Client: The target is a LexA repressor DNA-binding domain-containing protein from Hyphomicrobiales: MTGGLTHQQADTLRFIQAFITESGGAGPSYDEIKDALGLASKSGVNRLLKALEERGRIRRLPHRARAIEIIRGV

The starting nanobody is: QVQLQESGGGLVQAGGSLRLSCAASGRTSGIFAMGWYRQAPGKERELVATILSDGSLIYADSVRGRFTIARDNAKNTVYLQMNSLNPEDTAVYYCNAWRRGDSSNGAAQYWGQGTQVTVSS

Computed backbone of the complex, before any changes:
Amino acid sequence: MTGGLTHQQADTLRFIQAFITESGGAGPSYDEIKDALGLASKSGVNRLLKALEERGRIRRLPHRARAIEIIRGV
Amino acid sequence: QVQLQESGGGLVQAGGSLRLSCAASGRTSGIFAMGWYRQAPGKERELVATILSDGSLIYADSVRGRFTIARDNAKNTVYLQMNSLNPEDTAVYYCNAWRRGDSSNGAAQYWGQGTQVTVSS
């Protein structure tokens, strides 16, 4: 496991970080994450993001498009 | 607009190796991820490997340890070295690139036309 994450969870986090860096701060959409990770559905994306939230690695803001943030250590 | 051209596909015996290439042309500044996906008959397209602009590598579990992705920035080209091939690796392999958007937050994806890889037993 990578840093306490499964490989898929770690890959998701890396993609989110790269996207935010290159897009000027906006997070990827669920469709973009689905495509980037080769997942069959948005529900699989949601499950991955929930796992990352539960582990304190991302934050999602309700009611806001592209509102995924990476939680970094201090 | 980004154009992606794959090459290197073909027929190979199980246990063999192939090296795929994907050259990007057009508006290549702003590409932040390049990689490979594959689709076998009757299956959904799946990620194989991606290389990110910071050098991070993403691999599907099914190819980890057997496939290696690398990038030649001077040529805007990515390579997929595929070793220890088995019949389950048979698929059309597509190059993919992500480029940052021009005027708003976001990104665009680009796809190649695909190159066939066939692994015989």
């Amino acid at each position: 496991m990578t840093g306490g994450l499964t490989h898929q969870q770690a890959d998701t986090l890396r993609f989110i970080q790269a996207f935010i860096t290159e897009s000027g701060g906006a997070g990827p959409s669920y469709d973009e994450i689905k495509d980037a990770l080769g997942l069959a559905s948005k529900s699989g994306v949601n499950r991955l993001l929930k796992a990352l939230e539960e582990r304190g690695r991302i934050r999602r803001l309700p009611h806001r498009a592209r509102a995924i943030e990476i939680i970094r250590g201090v | 607009q980004v154009q992606l051209q794959e090459s290197g596909g073909g027929l190979v015996q199980a246990g063999g190796s192939l090296r795929l290439s994907c050259a990007a042309s057009g508006r290549t500044s702003g590409i932040f991820a390049m990689g490979w996906y594959r689709q076998a008959p009757g299956k959904e397209r799946e990620l194989v490997a991606t290389i990110l602009s910071d050098g991070s590598l993403i691999y599907a579990d099914s190819v980890r340890g057997r496939f290696t992705i690398a990038r030649d920035n001077a040529k805007n080209t990515v390579y997929l070295q595929m070793n220890s091939l088995n019949p389950e690796d048979t698929a059309v392999y597509y190059c993919n690139a992500w480029r940052r958007g021009d005027s708003s937050n976001g990104a665009a994806q680009y796809w190649g036309q695909g190159t066939q890889v066939t692994v015989s037993s």

Consultant: Every structure and outcome here comes from computed predictions rather than measurements.

Client: Numbering sequentially along each chain, binder G106 in CDR3 only grazes target F19 and S23. Does G106V make the binder less effective?

Consultant: No, it is predicted to be more effective, and becomes the current lead. Valine rests against target F19, A26 and R66, probably filling space that glycine leaves empty.

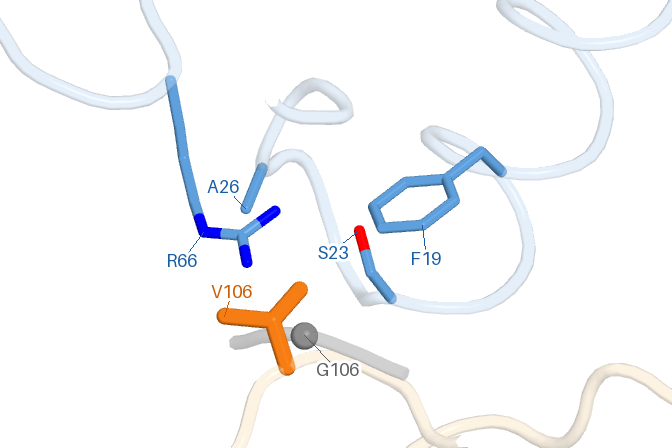
G106V beside target F19, S23, A26 and R66, with the old residue gray, the new one orange and the target's residues blue. These views use one predicted model apiece and draw its polar contacts as dashes; a bond that most other predictions lack is treated as absent in the text.

Client: Binder L52 in CDR2 lies against target R14. Should L52D be considered a downgrade?

Consultant: Yes, a large predicted downgrade. No reliable pose emerges, so the new contacts are unknown. Aspartate might seem a natural partner for arginine, but leucine's nonpolar bulk may matter more here.

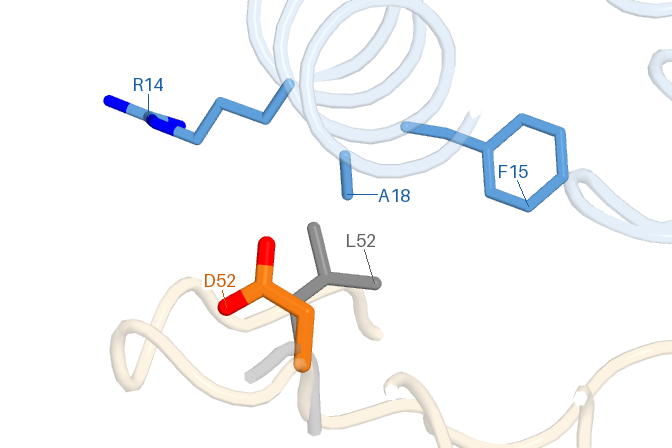
L52D laid onto the earlier design's pose, with target R14, F15 and A18.

Client: Binder F32 in CDR1 contacts target A18, F19 and E22. Suppose I claim F32W binds better than the current lead. Do you agree?

Consultant: I agree, it is predicted to bind better, and the mutation is kept alongside G106V. Tryptophan adds target F15 to those contacts, so its larger ring likely covers more of this hydrophobic helical face. Elsewhere, binder R64 gains a salt bridge to target D11, while binder W98 loses target A36.

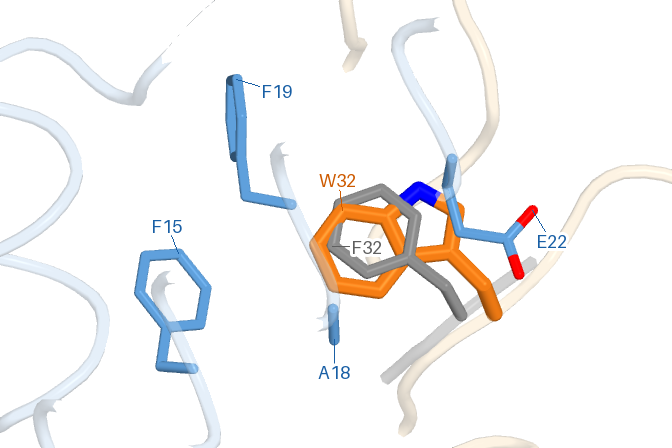
F32W with target F15, A18, F19 and E22.

Client: Binder V106 touches target F19, A26 and R66. Does V106T do anything to binding?

Consultant: Not really, it is predicted to be neutral, so valine stays. Threonine keeps F19 and R66, and a hydrogen bond to R66 may offset losing A26. Binder D61 also gains a hydrogen bond to target H7.

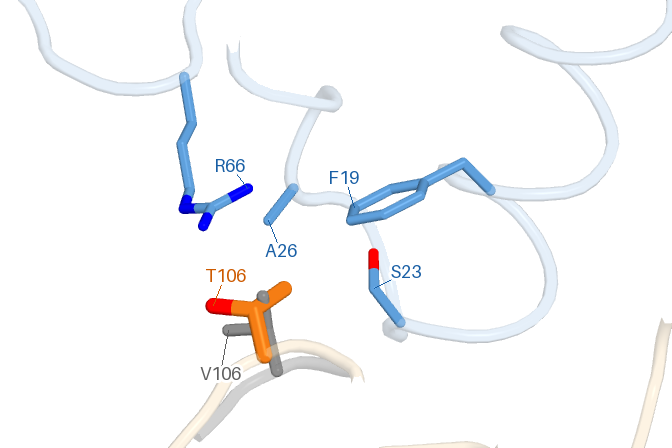
V106T with target F19, S23, A26 and R66.

Client: Binder S56 in CDR2 skims target R14, and binder R100 in CDR3 forms a salt bridge with target E22. Is S56A with R100L an upgrade or a downgrade?

Consultant: A predicted downgrade. Alanine still skims R14, and leucine touches E22 without pairing with its charge, although the binder's D61 bond to target H7 appears. The lost salt bridge is the likelier cause, but the two mutations are not separated.

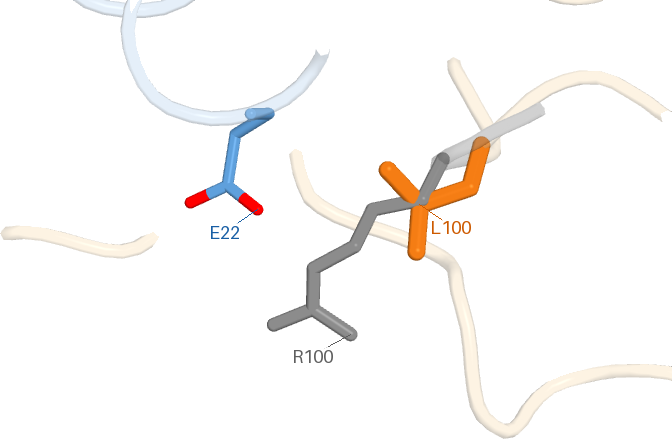
R100L with target E22.

Client: Back at binder V106, against target F19, A26 and R66, does V106E make binding less effective?

Consultant: Yes, less effective in the predictions. Glutamate forms a salt bridge with R66 but gives up F19 and A26. The charge pair apparently cannot repay the lost nonpolar contact.

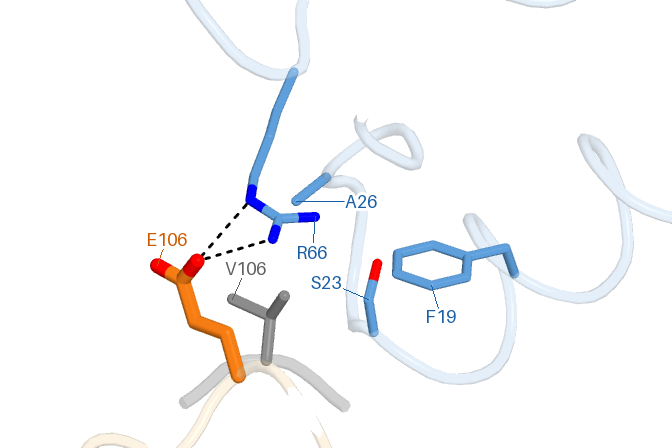
V106E with target F19, S23, A26 and R66.

Client: R100Y replaces the binder arginine paired with target E22. Should we count that as a downgrade?

Consultant: Yes, a computed downgrade. Tyrosine hardly reaches E22 and the salt bridge is gone, which suggests this position needs a well-placed polar partner for the carboxylate.

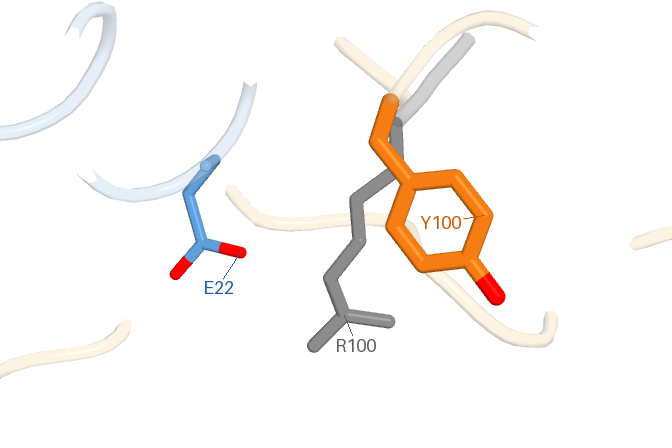
R100Y with target E22.

Client: V106N replaces the binder valine touching target F19, A26 and R66. Agree or disagree that it binds better?

Consultant: Disagree; it is predicted to be about equal, and valine stays. Like threonine, asparagine keeps F19 and R66 and trades A26 for a hydrogen bond to R66, plausibly an even exchange. Binder D61 again bonds to target H7.

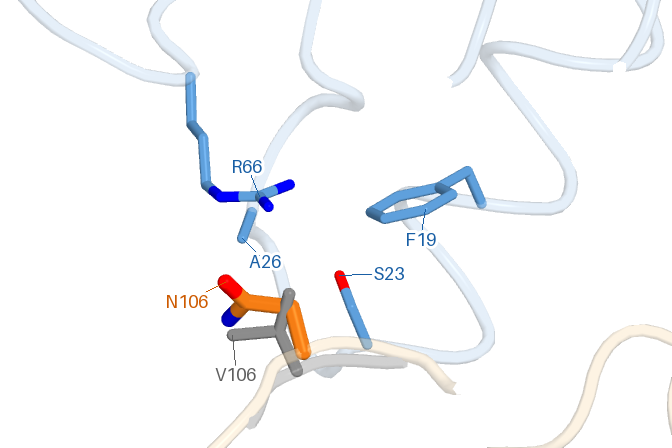
V106N with target F19, S23, A26 and R66.

Client: Binder W98 in CDR3 sits against target F15, F19 and E32. Does W98V affect binding at all?

Consultant: Yes, it greatly weakens predicted binding. Valine makes no lasting target contact. Binder Y37 and L52 also lose their packing against target A36 and A18 respectively, and binder Q109 loses its hydrogen bond to target D35. The big ring seems to seat the surrounding interface.

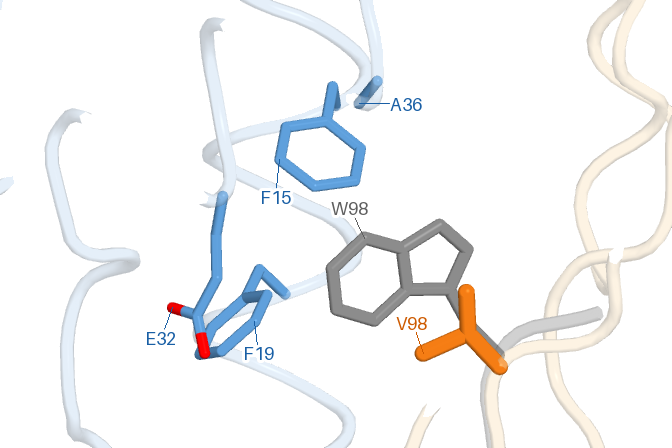
W98V with target F15, F19, E32 and A36.

Client: Binder I58 in CDR2 rests on target D11, and binder V106 on target F19, A26 and R66. Is I58Y with V106Y an upgrade or a downgrade?

Consultant: A large predicted downgrade, with no dependable pose. One or both tyrosines may be too bulky for their sites, but this variant cannot tell us which.

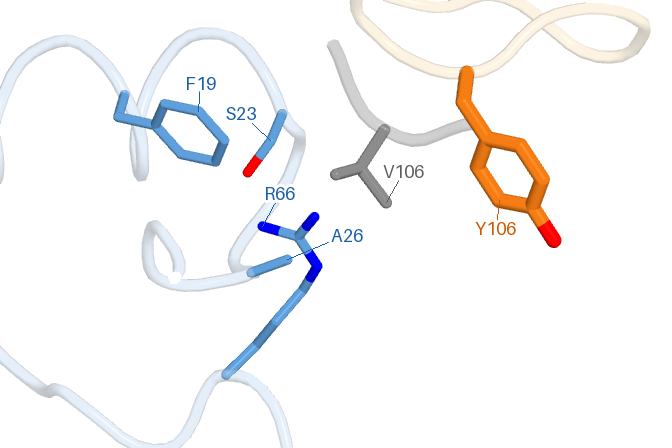
V106Y laid onto the earlier design's pose, with target F19, S23, A26 and R66.

Client: Does R100K, at the binder's salt bridge to target E22, leave it less effective?

Consultant: No, it is modelled as equally effective, so arginine stays. Lysine preserves both the contact and the salt bridge with E22, which probably explains the tie. The bond from binder D61 to target H7 appears too.

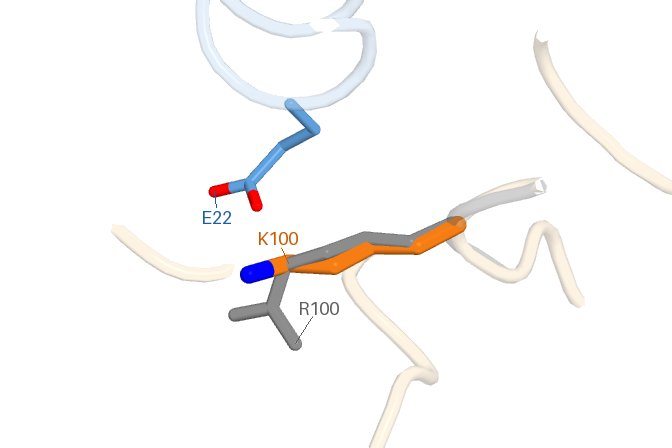
R100K with target E22.

Client: W98F changes the binder ring lying on target F15, F19 and E32. Should it be considered a downgrade from the current lead?

Consultant: Yes, a severe one by prediction. Phenylalanine keeps F15 and picks up target A36, but loses F19 and E32. Being aromatic is apparently not enough; the site seems to need tryptophan's full span.

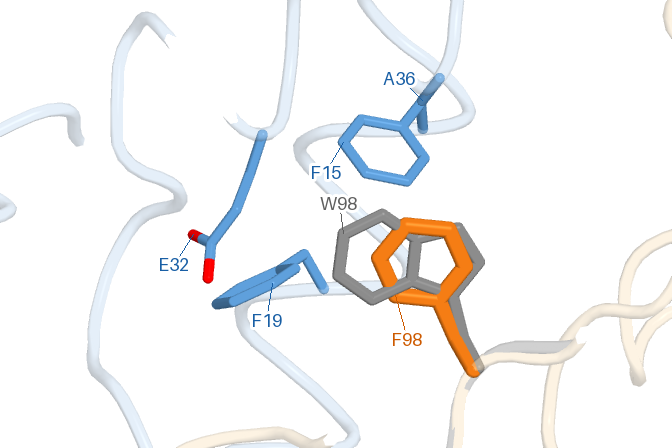
W98F with target F15, F19, E32 and A36.

Client: Binder L57 in CDR2 only brushes target D11 and R14. Would you agree that L57I binds better?

Consultant: I disagree; predicted binding is about equal, and leucine stays. Isoleucine just brushes D11. With so little contact, a change in branching probably matters little.

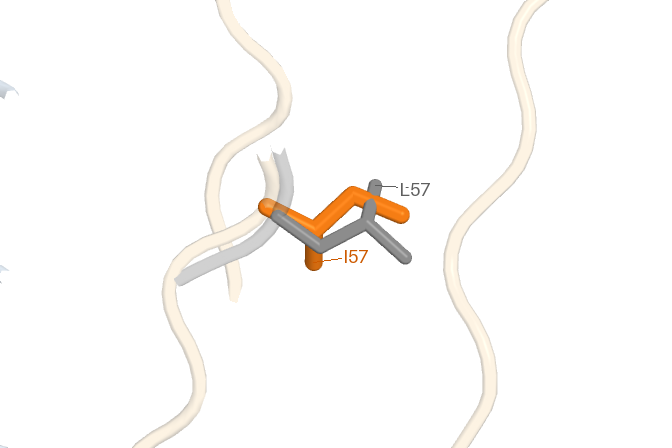
L57I, with no target residue close enough to draw.

Client: Binder W32 covers target F15, A18, F19 and E22. Does W32H do anything to binding?

Consultant: Yes, it sharply weakens predicted binding and leaves no trustworthy pose. Histidine is smaller and more polar than either tryptophan or phenylalanine, so it likely suits this mostly hydrophobic patch poorly.

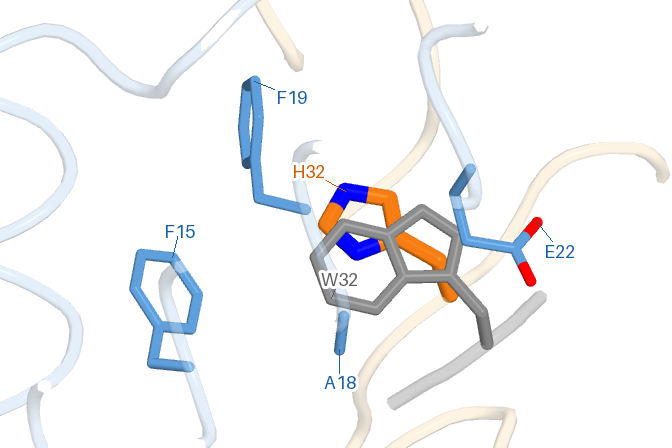
W32H with target F15, A18, F19 and E22.

Client: Binder A107 in CDR3 nestles against target F19. Is A107L an upgrade or a downgrade?

Consultant: A large computed downgrade. Leucine keeps F19 and adds target S23, while binder L52 loses target A18. Those contacts hardly explain so big a drop, though the extra bulk may push the binder out of position.

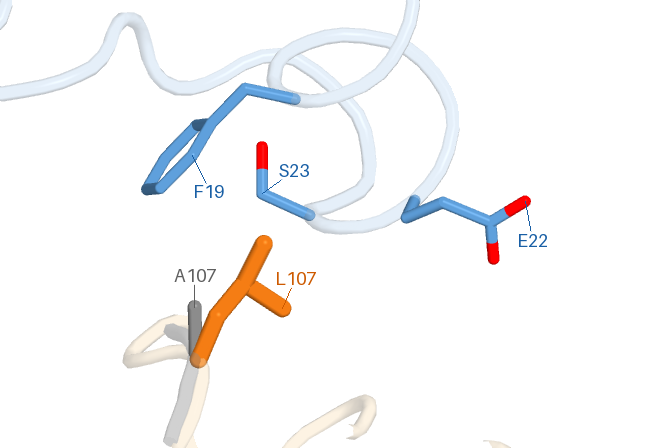
A107L with target F19, E22 and S23.

Client: Binder I58 lies against target D11. Does I58K render the binder less effective?

Consultant: Yes, far less effective in the predictions. There is no reliable pose, and thus no evidence of a salt bridge to D11. The site may prefer a compact nonpolar side chain despite the nearby acid.

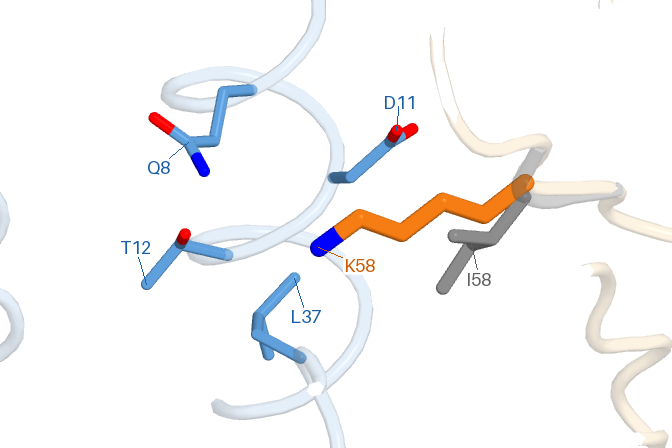
I58K laid onto the earlier design's pose, with target Q8, D11, T12 and L37.

Client: V106K puts a positive charge where the binder's valine meets target F19, A26 and R66. Is that a downgrade?

Consultant: No, essentially a lateral move in predicted binding, and valine stays. Lysine retains all three contacts. Its long hydrocarbon stem presumably does the packing while its charged tip avoids that of R66.

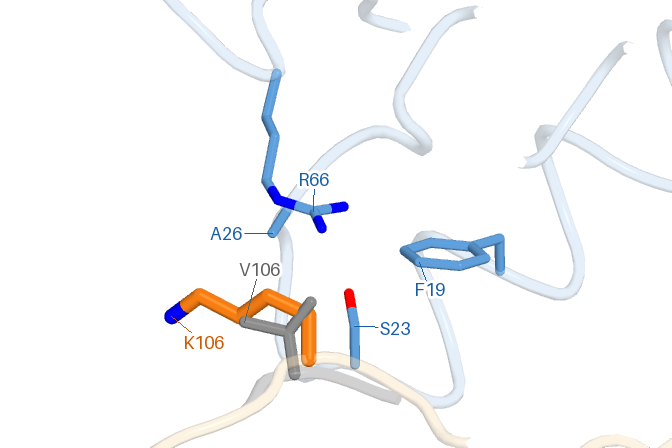
V106K with target F19, S23, A26 and R66.

Client: Binder Y59 in CDR2 scarcely meets target D11, and binder R100 has its salt bridge to target E22. Agree or disagree that Y59A with R100Q beats the current lead?

Consultant: Agree, it is predicted to bind better, and both mutations carry forward. The backbone of A59 hydrogen-bonds to D11, and glutamine touches and hydrogen-bonds to E22, suggesting a neutral donor can replace the charge. Binder D61 bonds to target H7, though it also does so in variants that bring no gain. Neither mutation can be credited alone.

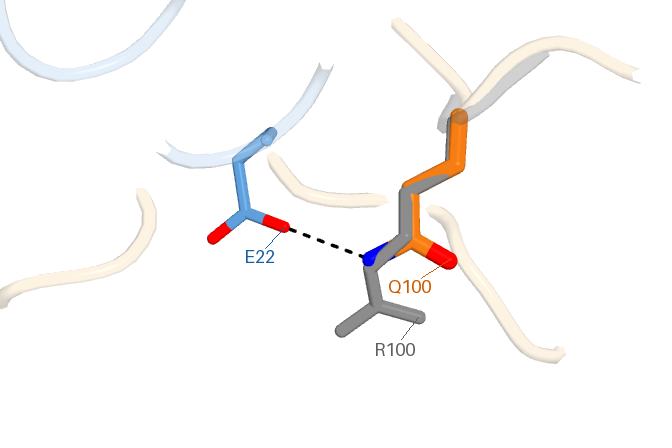
R100Q with target E22.

Client: Binder L57 still only skims target D11 and R14. Does L57F change binding at all?

Consultant: Not really, it is predicted to be neutral, and the current lead stands. Phenylalanine makes the same faint contacts, as expected of a peripheral position. Binder R64 comes near the like-charged target R14, with no evident net cost.

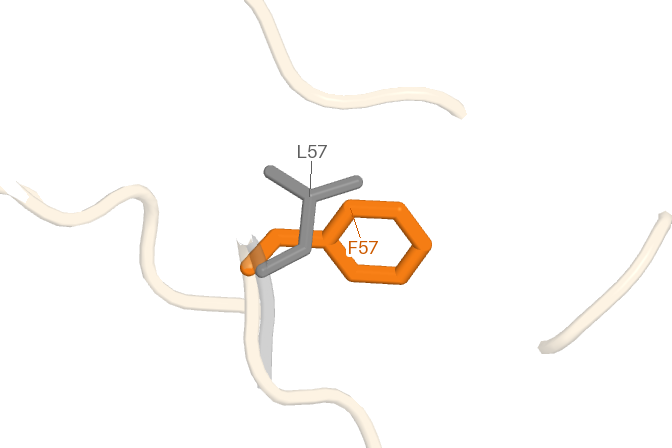
L57F, with no target residue close enough to draw.

Client: Which design comes out best overall?

Consultant: The one carrying F32W, Y59A, R100Q and G106V. It is predicted to bind far better than the start, with a confidently modelled interface. Its sequence is: QVQLQESGGGLVQAGGSLRLSCAASGRTSGIWAMGWYRQAPGKERELVATILSDGSLIAADSVRGRFTIARDNAKNTVYLQMNSLNPEDTAVYYCNAWRQGDSSNVAAQYWGQGTQVTVSS

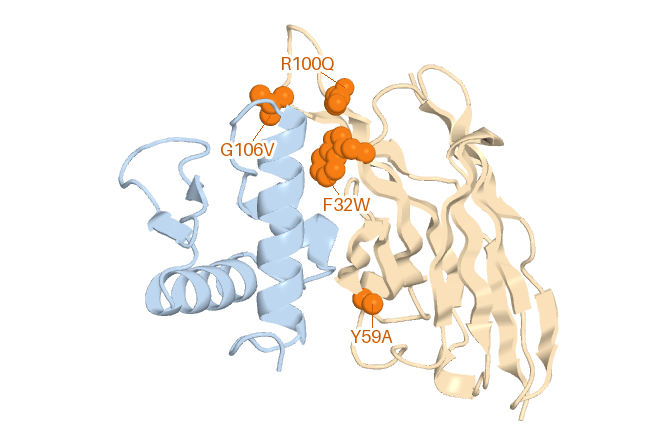
The final complex, with the target pale blue, the binder pale orange and the side chains that differ from the start as orange spheres.

Client: What does this target want from a binder?

Consultant: The predictions favor broad coverage of target F15 and F19 by tryptophans at binder positions 32 and 98, with a small alanine at 107. At binder 106 they favor a side chain that keeps its hold on target F19: valine, threonine, asparagine and lysine do about equally well. Binder 100 does best with a salt bridge or hydrogen bond to target E22, from arginine, lysine or glutamine, the last seen only together with Y59A.

They also favor keeping the binder's nonpolar L52 and I58 near target R14 and D11. The binder's A59 backbone and its Y37, D61, R64 and Q109 supply polar bonds whose separate worth is untested, while position 57 tolerates other hydrophobic residues.

The changes to avoid, by these predictions, are shrinking either tryptophan, crowding position 107 with leucine, and giving up packing for a hoped-for charge pair, as in L52D, I58K and V106E.